An arginine in a surface loop, next to an aspartate and a tyrosine, is the most distinctive residue of this site on the copper chaperone NosL from Cytophagales. The binder is a nanobody, numbered sequentially along its chain. Nothing here has been assayed: all structures and effects on binding are model predictions.

Target sequence: MKYPINLSIFILIFLFSCTPKPQPINYGEDGCHYCKMTIVDSRYAAEAVTSKSKVYKFDAVECLLNFINENGDTEFSLKLISPFDSEGLTSAESCVYLRTPELPSPMGEYLNGLSDHEFAEELQEKHGGEIYTWNELLKKFGSLPEMNIN

Starting nanobody: QVQLVESGGGLVQAGGSLRLSCAASESIDNFAEVGWFRQAPGPEREFVATIIIKVDLTYYRNSVKGRFTISRDNAKNTVYLQMNNMKPEDTAVYYCAAYEKVPGRGGRQEIYWGQGTQVTVSS

Here is the predicted structure of the unmutated complex.
Amino acid sequence: MKYPINLSIFILIFLFSCTPKPQPINYGEDGCHYCKMTIVDSRYAAEAVTSKSKVYKFDAVECLLNFINENGDTEFSLKLISPFDSEGLTSAESCVYLRTPELPSPMGEYLNGLSDHEFAEELQEKHGGEIYTWNELLKKFGSLPEMNIN
Amino acid sequence: QVQLVESGGGLVQAGGSLRLSCAASESIDNFAEVGWFRQAPGPEREFVATIIIKVDLTYYRNSVKGRFTISRDNAKNTVYLQMNNMKPEDTAVYYCAAYEKVPGRGGRQEIYWGQGTQVTVSS
Repeated sequence: MKYPINLSIFILIFLFSCTPKPQPINYGEDGCHYCKMTIVDSRYAAEAVTSKSKVYKFDAVECLLNFINENGDTEFSLKLISPFDSEGLTSAESCVYLRTPELPSPMGEYLNGLSDHEFAEELQEKHGGEIYTWNELLKKFGSLPEMNIN
Repeated sequence: QVQLVESGGGLVQAGGSLRLSCAASESIDNFAEVGWFRQAPGPEREFVATIIIKVDLTYYRNSVKGRFTISRDNAKNTVYLQMNNMKPEDTAVYYCAAYEKVPGRGGRQEIYWGQGTQVTVSS
């Protein structure tokens, strides 16, 4: 019995059917890939999926940002956050990010991802701070000014 | 060591009310944030409600807005969760959580947890 063309066809079929997919975050159980803390708060959680279907989970937007910046040659199919204002994972690129000392985040960068852009502007009026797009954060994160929390 | 002790859980019929208390071993003003999480069979632990202490403002999970109210009594070192118009899907162990104040960039927010209190809503 030989494994010629038929084995190769089956391998190709499985490769075409494999689409990188997110995994749910098991709050209270899953650990942050970057900082190693347990992921407990869905207002701040994040996830990255590579083009090879490897899933990385994070307890804060800043952990996702740091991971991406330290892995610049990695191709990511999905970059996701669990926003402050809604349940479930959504595209990091579709959200805006309010950075304000009045809304603390788990890793101390005060980044709050919001899926509703109008609500983000309402929170900015209420708490102050700066609103960033995802692309602005990717560019500027390592140079953001320190926050005064007193 | 910071200690949080929940009380006020129990059995309630759908449409009923309960008030949970979280007694802290120190002043509520010592924390950045104090709030409530819950864990039911099947779903993971989920955020319910919080007070951001510095600004004294509250935020709620969407499914409890208008039904639940978080409040505090600093004289008693206590945070409350008033739960009205309760539904069977509110059945869970409710945990008080307090976030430590952390300075500046790169710090971690330590979370202190209570032991939990069972809330059961019967239909």

At the start, binder Glu33 forms a salt bridge with target Arg43, and binder Tyr99 hydrogen bonds to target Asp41. CDR2 covers a partly hydrophobic patch around target Phe84 and Leu103, while CDR3 follows the target loop through Pro106. Each mutant is compared with the parent sequence, the best design up to that point.

The first mutant is Leu57Ile/Arg105Asn/Gly107Ala. Leu57 in CDR2 rests on target Lys126. In CDR3, Arg105 pairs with target Glu109, and Gly107 grazes target residues 106–108. When these edits are applied, contact with the target should weaken sharply. No reliable pose emerges, so the responsible edit is unclear.

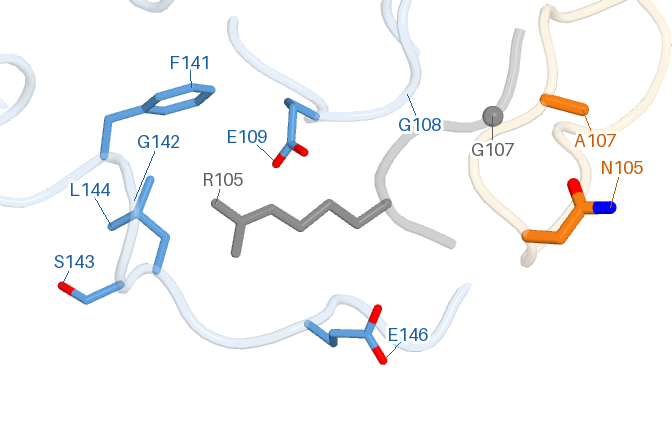
Arg105Asn and Gly107Ala on the parent pose near target Gly108 and Glu109, with old side chains gray, new ones orange and target residues blue. These views use one predicted model apiece and draw its polar contacts as dashes; the description keeps to bonds found in a majority of the models.

Gly104Phe/Arg105Tyr/Gly107Glu replaces the same arginine and two CDR3 glycines, of which Gly104 lies loosely by target Tyr110 and Ile149. From what the model says, the combination likely diminishes binding. None of the new side chains holds a steady contact, and binder Gln109 leaves target Pro106, suggesting that the added bulk displaces the loop.

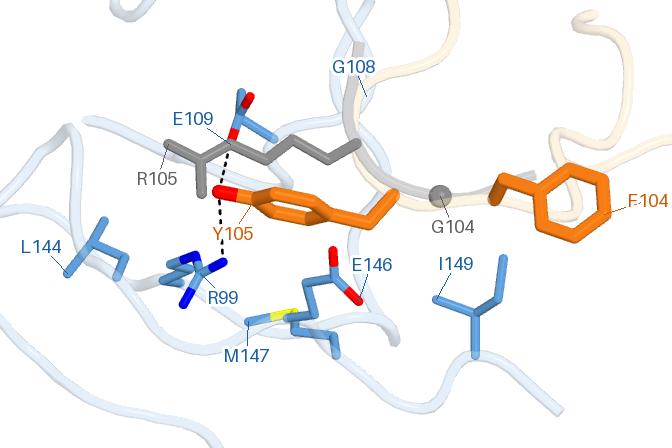
Arg105Tyr and Gly104Phe near target Glu109, Leu144 and Ile149.

In Ile52Tyr/Val55Ile/Val102Arg, the original CDR2 residues Ile52 and Val55 touch target Leu103 and Glu102, respectively, while Val102 in CDR3 only brushes target Tyr110 and Ile149. Predicted affinity stands above that of the parent sequence, and all three edits are carried forward. Tyr52 hydrogen bonds to target Arg43 and Tyr44 and lies against Phe84, Leu103 and Pro104. Ile55 adds target His127, and Arg102 reaches target Ile149 and Asn150. A ring with a polar tip plausibly suits the mixed surface at position 52, though the credit cannot be divided.

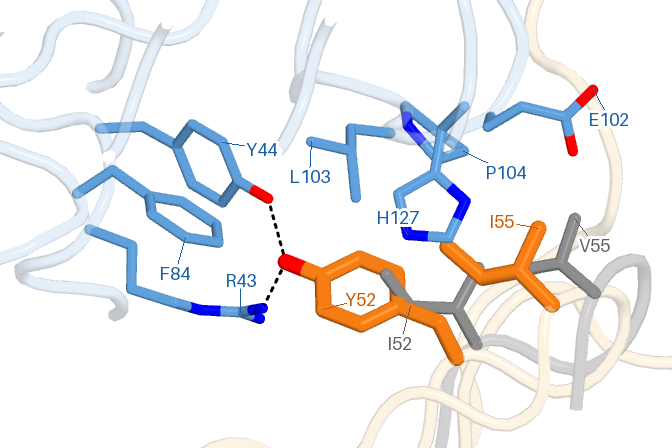
Ile52Tyr and Val55Ile near target Arg43, Tyr44, Phe84 and His127.

Thr50Ile/Tyr52Ile/Ile55Arg alters those two CDR2 contacts together with Thr50, which skirts target Arg43. Per the model, binding moves steeply downward. No convincing complex forms. The starting design docks with Ile52, so the other edits probably contribute.

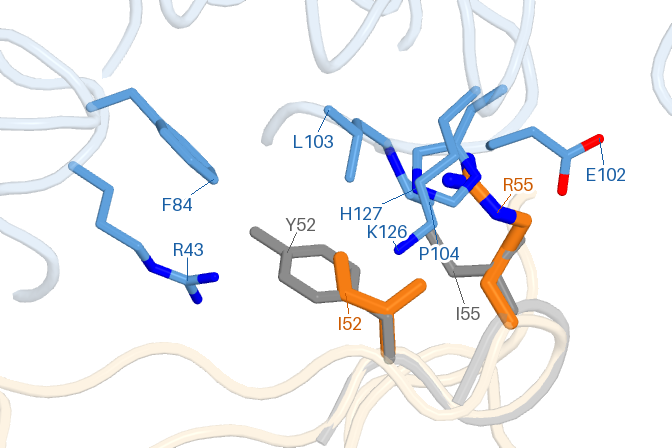
Tyr52Ile and Ile55Arg on the parent pose near target Arg43, Glu102 and His127.

Glu33His/Thr50Ile/Gly107Leu changes the CDR1 partner of target Arg43, along with the lightly engaged Thr50 and Gly107. The mutant shows greatly reduced predicted binding and has no dependable pose. Histidine cannot supply the negative charge of the salt bridge, which is one possible cause.

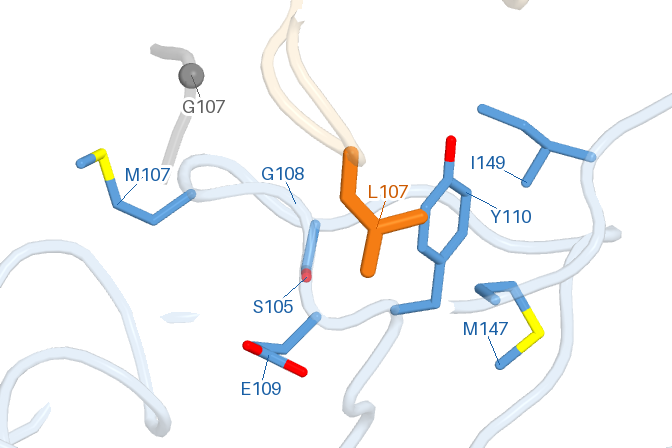
Gly107Leu on the parent pose near target Met107, Gly108 and Tyr110.

Ile55Leu/Tyr99Ser/Gly104Leu involves Ile55, against target Glu102 and His127; Tyr99, bonded to target Asp41; and Gly104, near target Met107. These edits are expected to render the binder far less potent. The model cannot place it with confidence, perhaps partly because serine is too short to reach the aspartate.

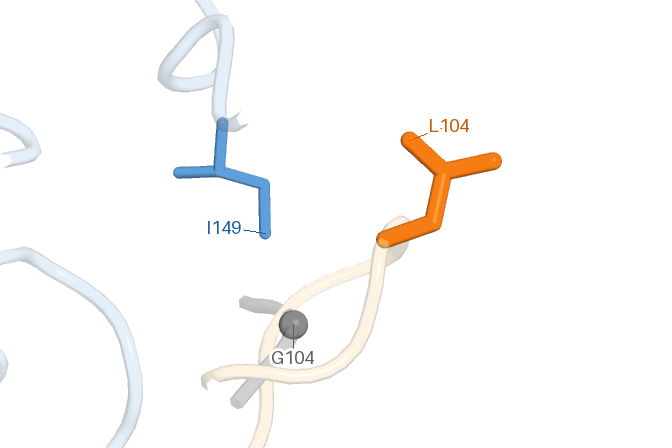
Gly104Leu on the parent pose near target Ile149.

Arg105Pro is a single edit. Arg105 sits near the like-charged target Arg99, but pairs with Glu109 and bonds to the backbone of Leu144 and Pro145. With proline there, contact with the target should weaken greatly. Pro105 merely grazes target Glu146, and in this sequence apparently nothing offsets the lost polar bonds.

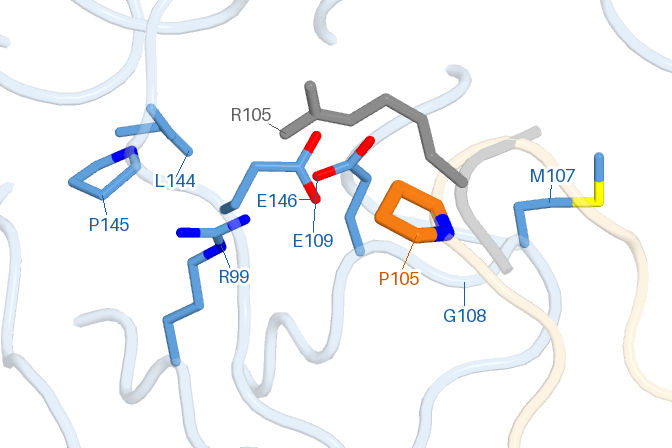
Arg105Pro near target Arg99, Glu109, Leu144 and Glu146.

Tyr52Trp/Lys54Ile/Arg102Lys replaces the tyrosine bonded to target Arg43 and Tyr44, a CDR2 lysine paired with target Glu102, and the arginine on target Ile149 and Asn150. The model indicates that this likely diminishes binding by a wide margin. The pose shifts: Trp52 moves to target residues 37–41, Ile54 moves to residues 106–108, and Lys102 finds no stable partner. Losing several polar anchors together may explain the slide.

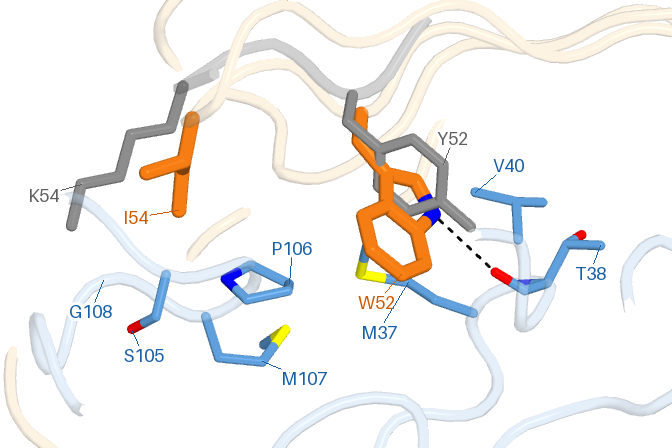
Tyr52Trp and Lys54Ile near target Met37, Val40 and Pro106, with the old binder laid onto the new pose.

In Leu57Thr/Tyr99His/Pro103Leu, Leu57 has only slight contact with target Leu103 and Leu123, and Tyr99 bonds to target Asp41. Pro103 in CDR3 nestles against target Pro104, Gly108 and Tyr110. Computed affinity stands far below that of the parent sequence. No credible pose remains, possibly because both the Asp41 bond and the proline's restraint on the loop are disturbed.

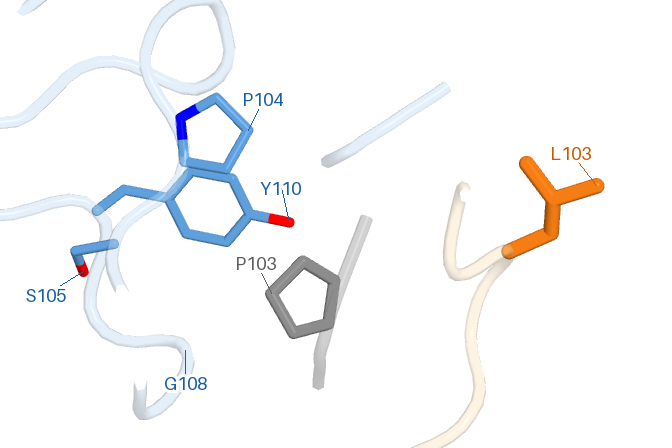
Pro103Leu on the parent pose near target Pro104, Gly108 and Tyr110.

Lys101Gln/Arg105Pro/Gly107Gln lies wholly in CDR3. Lys101 has no steady partner, Arg105 pairs with target Glu109, and Gly107 skims target residues 106–108. Modelled binding moves upward, and the mutant becomes the parent sequence. Gln101 stays free, and Pro105 and Gln107 touch only lightly, while binder Asn62 gains contact with target Glu87. These contacts do not explain the gain. Because Arg105Pro alone is unfavorable, its effect evidently depends on one or both glutamines, perhaps through loop shape.

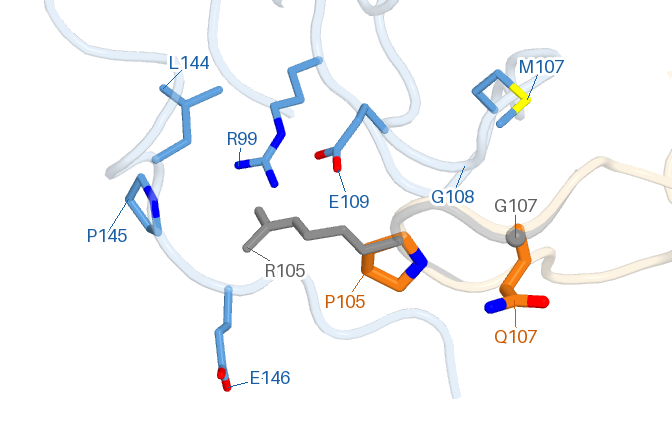
Arg105Pro and Gly107Gln near target Met107, Gly108 and Glu109.

Leu57Ile/Tyr99Arg/Pro103Lys returns to the residues beside target Leu123, Asp41 and Tyr110, respectively. The mutant shows much lower predicted binding, with no trustworthy pose. Arginine could in principle pair with Asp41, but the nearby target Arg43 may disfavor added positive charge.

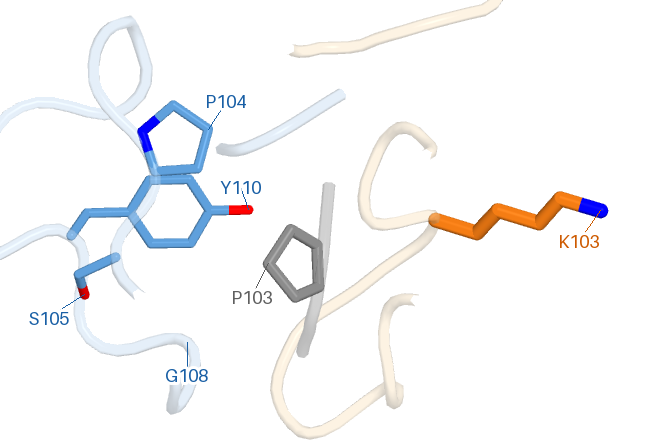
Pro103Lys on the parent pose near target Pro104 and Tyr110.

In Arg102Leu/Gln107Ala/Arg108Met, Arg102 bonds to the backbone of target Ile149, and Gln107 is barely engaged. Arg108 bonds to the backbone of target Cys35 and leans on Met37 and Met107. The edits are predicted to render the binder less potent. Met108 keeps the methionine contacts, but Leu102 disengages and Ala107 adds nothing. Neither hydrophobic replacement can donate arginine's hydrogen bonds, a likely cost.

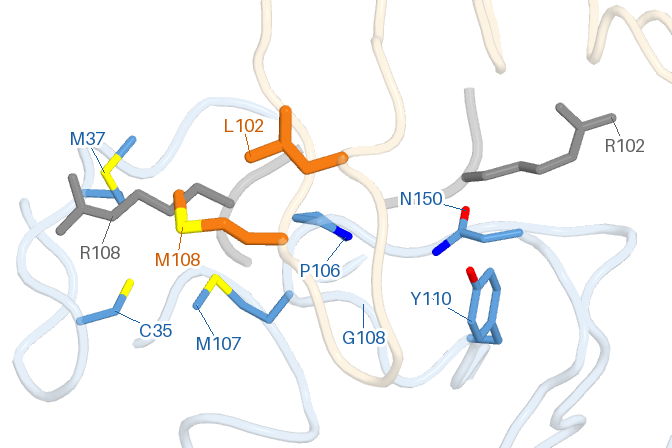
Arg108Met and Arg102Leu near target Cys35, Met37, Met107 and Asn150.

Tyr52Trp/Ile55Asn/Pro105His exchanges the residue bonded to target Arg43 and Tyr44, the one against Glu102 and His127, and the one hovering near Glu109. When it is applied, contact with the target should weaken substantially. Asn55 and His105 hydrogen bond to target His127 and Glu109, respectively, but Trp52 retains only packing on Phe84 and Leu103. The new bonds seem a poor trade for those of the tyrosine.

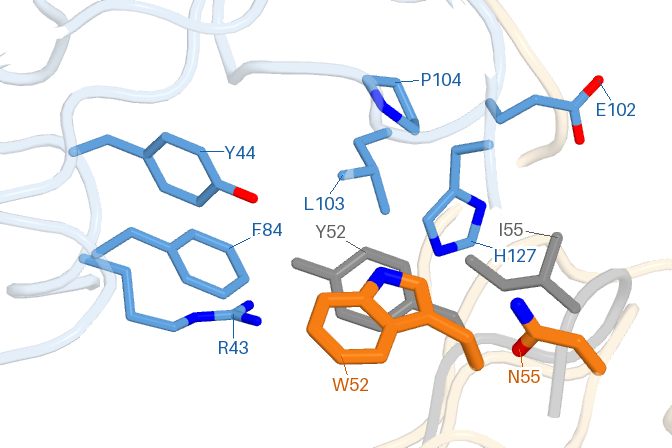
Tyr52Trp and Ile55Asn near target Arg43, Tyr44, Phe84 and His127.

Tyr52Ile/Gln101Lys/Arg102Ala changes the same tyrosine, the free Gln101, and the arginine on target Ile149 and Asn150. According to the model, it likely diminishes binding. Ile52 touches target Phe84 and Pro104 without hydrogen bonding, Lys101 stays free, and Ala102 meets target Tyr110. Binder Pro103 loses its contacts, so CDR3 probably loosens as well.

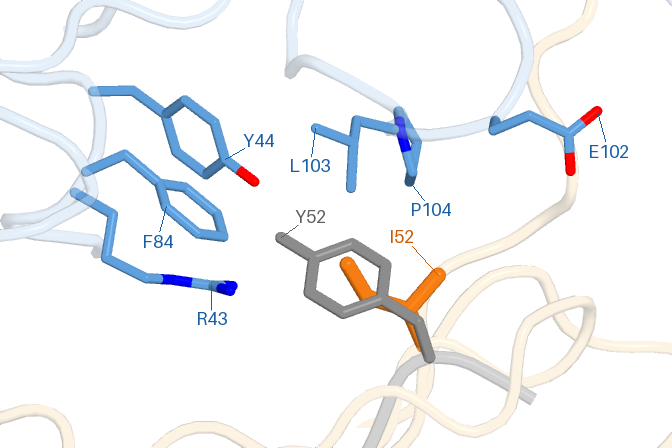
Tyr52Ile near target Arg43, Tyr44, Phe84 and Pro104.

Tyr59Leu is a single CDR2 edit at a residue that touches target Arg43 and Phe84 and bonds to the Phe84 backbone. Predicted affinity stands above that of the parent sequence, and the edit is kept. Leu59 contacts target Phe84 and Phe119, and binder Leu57 settles on target Leu123. At target Glu87, a hydrogen bond from binder Asn62 appears as the salt bridge from binder Arg61 is lost. A compact nonpolar side chain appears to fit the phenylalanines better.

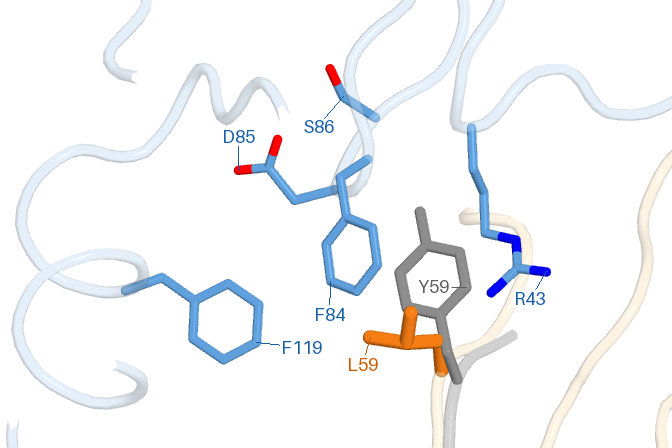
Tyr59Leu near target Arg43, Phe84 and Phe119.

Ile55Val/Leu59Tyr/Arg102Ala acts on residues touching target Glu102 and His127, Phe84 and Phe119, and Ile149, respectively. Per the model, binding moves downward. Val55 loses His127, Tyr59 loses Phe119, and Ala102 only brushes target Tyr110. The result is consistent with the preference for leucine at 59, though the two shortened side chains may also matter.

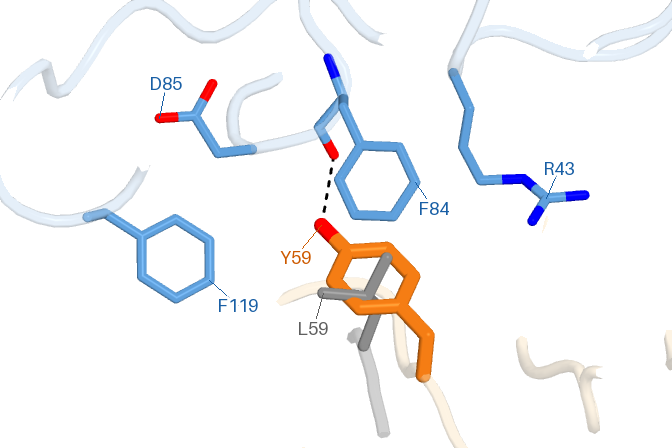
Leu59Tyr near target Phe84 and Phe119.

In Leu57Thr/Pro105Gly/Gln109Arg, Leu57 rests on target Leu123, Pro105 grazes target residues 107–109, and Gln109 in CDR3 shares a backbone hydrogen bond with target Pro106. The mutant shows sharply reduced computed binding. Thr57 turns to target His127, Gly105 disengages, and Arg109 bonds to the backbone of target Pro104, close to Arg43. Charge repulsion and a more flexible loop are plausible causes.

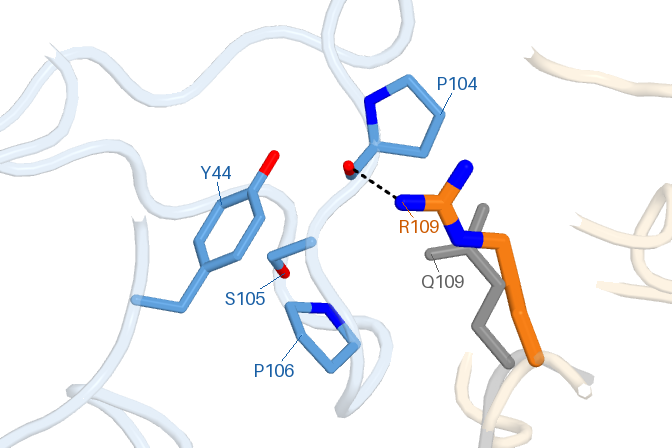
Gln109Arg near target Tyr44, Pro104 and Pro106.

Tyr52Glu/Arg102Ala/Gln109Leu replaces the residues that engage target Arg43 and Tyr44, Ile149, and Pro106, respectively. It is expected to render the binder far less potent. No pose is well supported. Although glutamate could complement Arg43, it probably fits poorly against target Phe84 and Leu103.

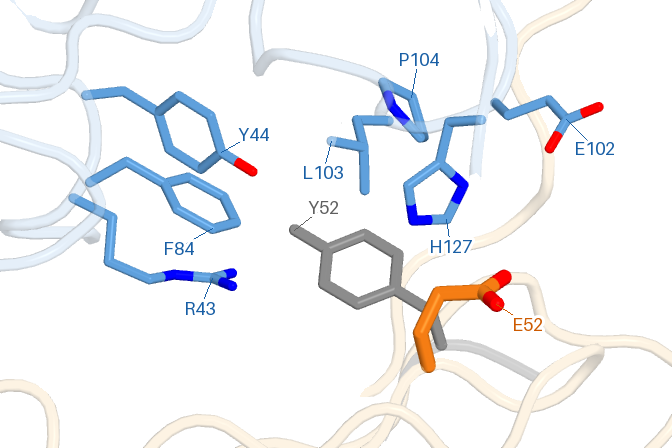
Tyr52Glu near target Arg43, Tyr44, Phe84 and Leu103.

The best design overall is the Tyr59Leu mutant, which carries Ile52Tyr/Val55Ile/Tyr59Leu/Lys101Gln/Val102Arg/Arg105Pro/Gly107Gln relative to the start. It is predicted to bind far better than the starting nanobody, with a confidently modelled interface.

Final sequence: QVQLVESGGGLVQAGGSLRLSCAASESIDNFAEVGWFRQAPGPEREFVATIYIKIDLTLYRNSVKGRFTISRDNAKNTVYLQMNNMKPEDTAVYYCAAYEQRPGPGQRQEIYWGQGTQVTVSS

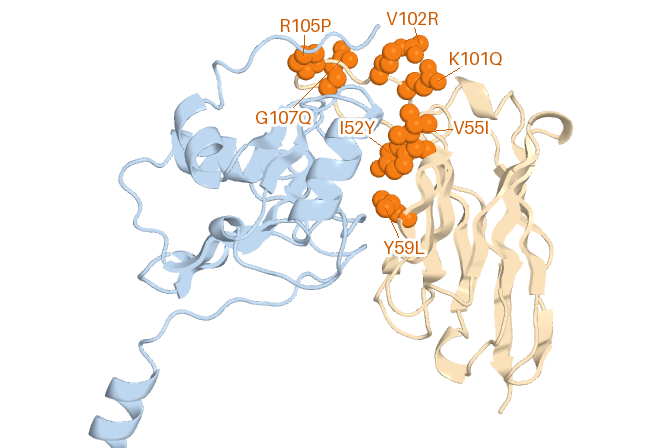
The final complex, with the target pale blue, the binder pale orange and side chains that differ from the start as orange spheres.

The predictions favor a binder that meets target Arg43 with an acid at position 33 and a tyrosine at 52, whose ring also covers target Phe84 and Leu103. They favor Tyr99 for target Asp41, Lys54 for target Glu102, and aliphatic side chains at 55, 57 and 59 against target His127, Leu123 and the two phenylalanines. In CDR3, the preferred arrangement keeps Arg102 on target Ile149, Pro103 on Tyr110, Arg108 on Met37 and Met107, and Gln109 along Pro106. Changes to avoid include replacing Tyr52, Tyr99 or Arg102, adding bulk at 104, placing positive charge near target Arg43, and using Pro105 without its accompanying glutamines. Only the Leu59 preference and the cost of Pro105 alone come from single edits; the rest is inferred from contacts and combined mutants.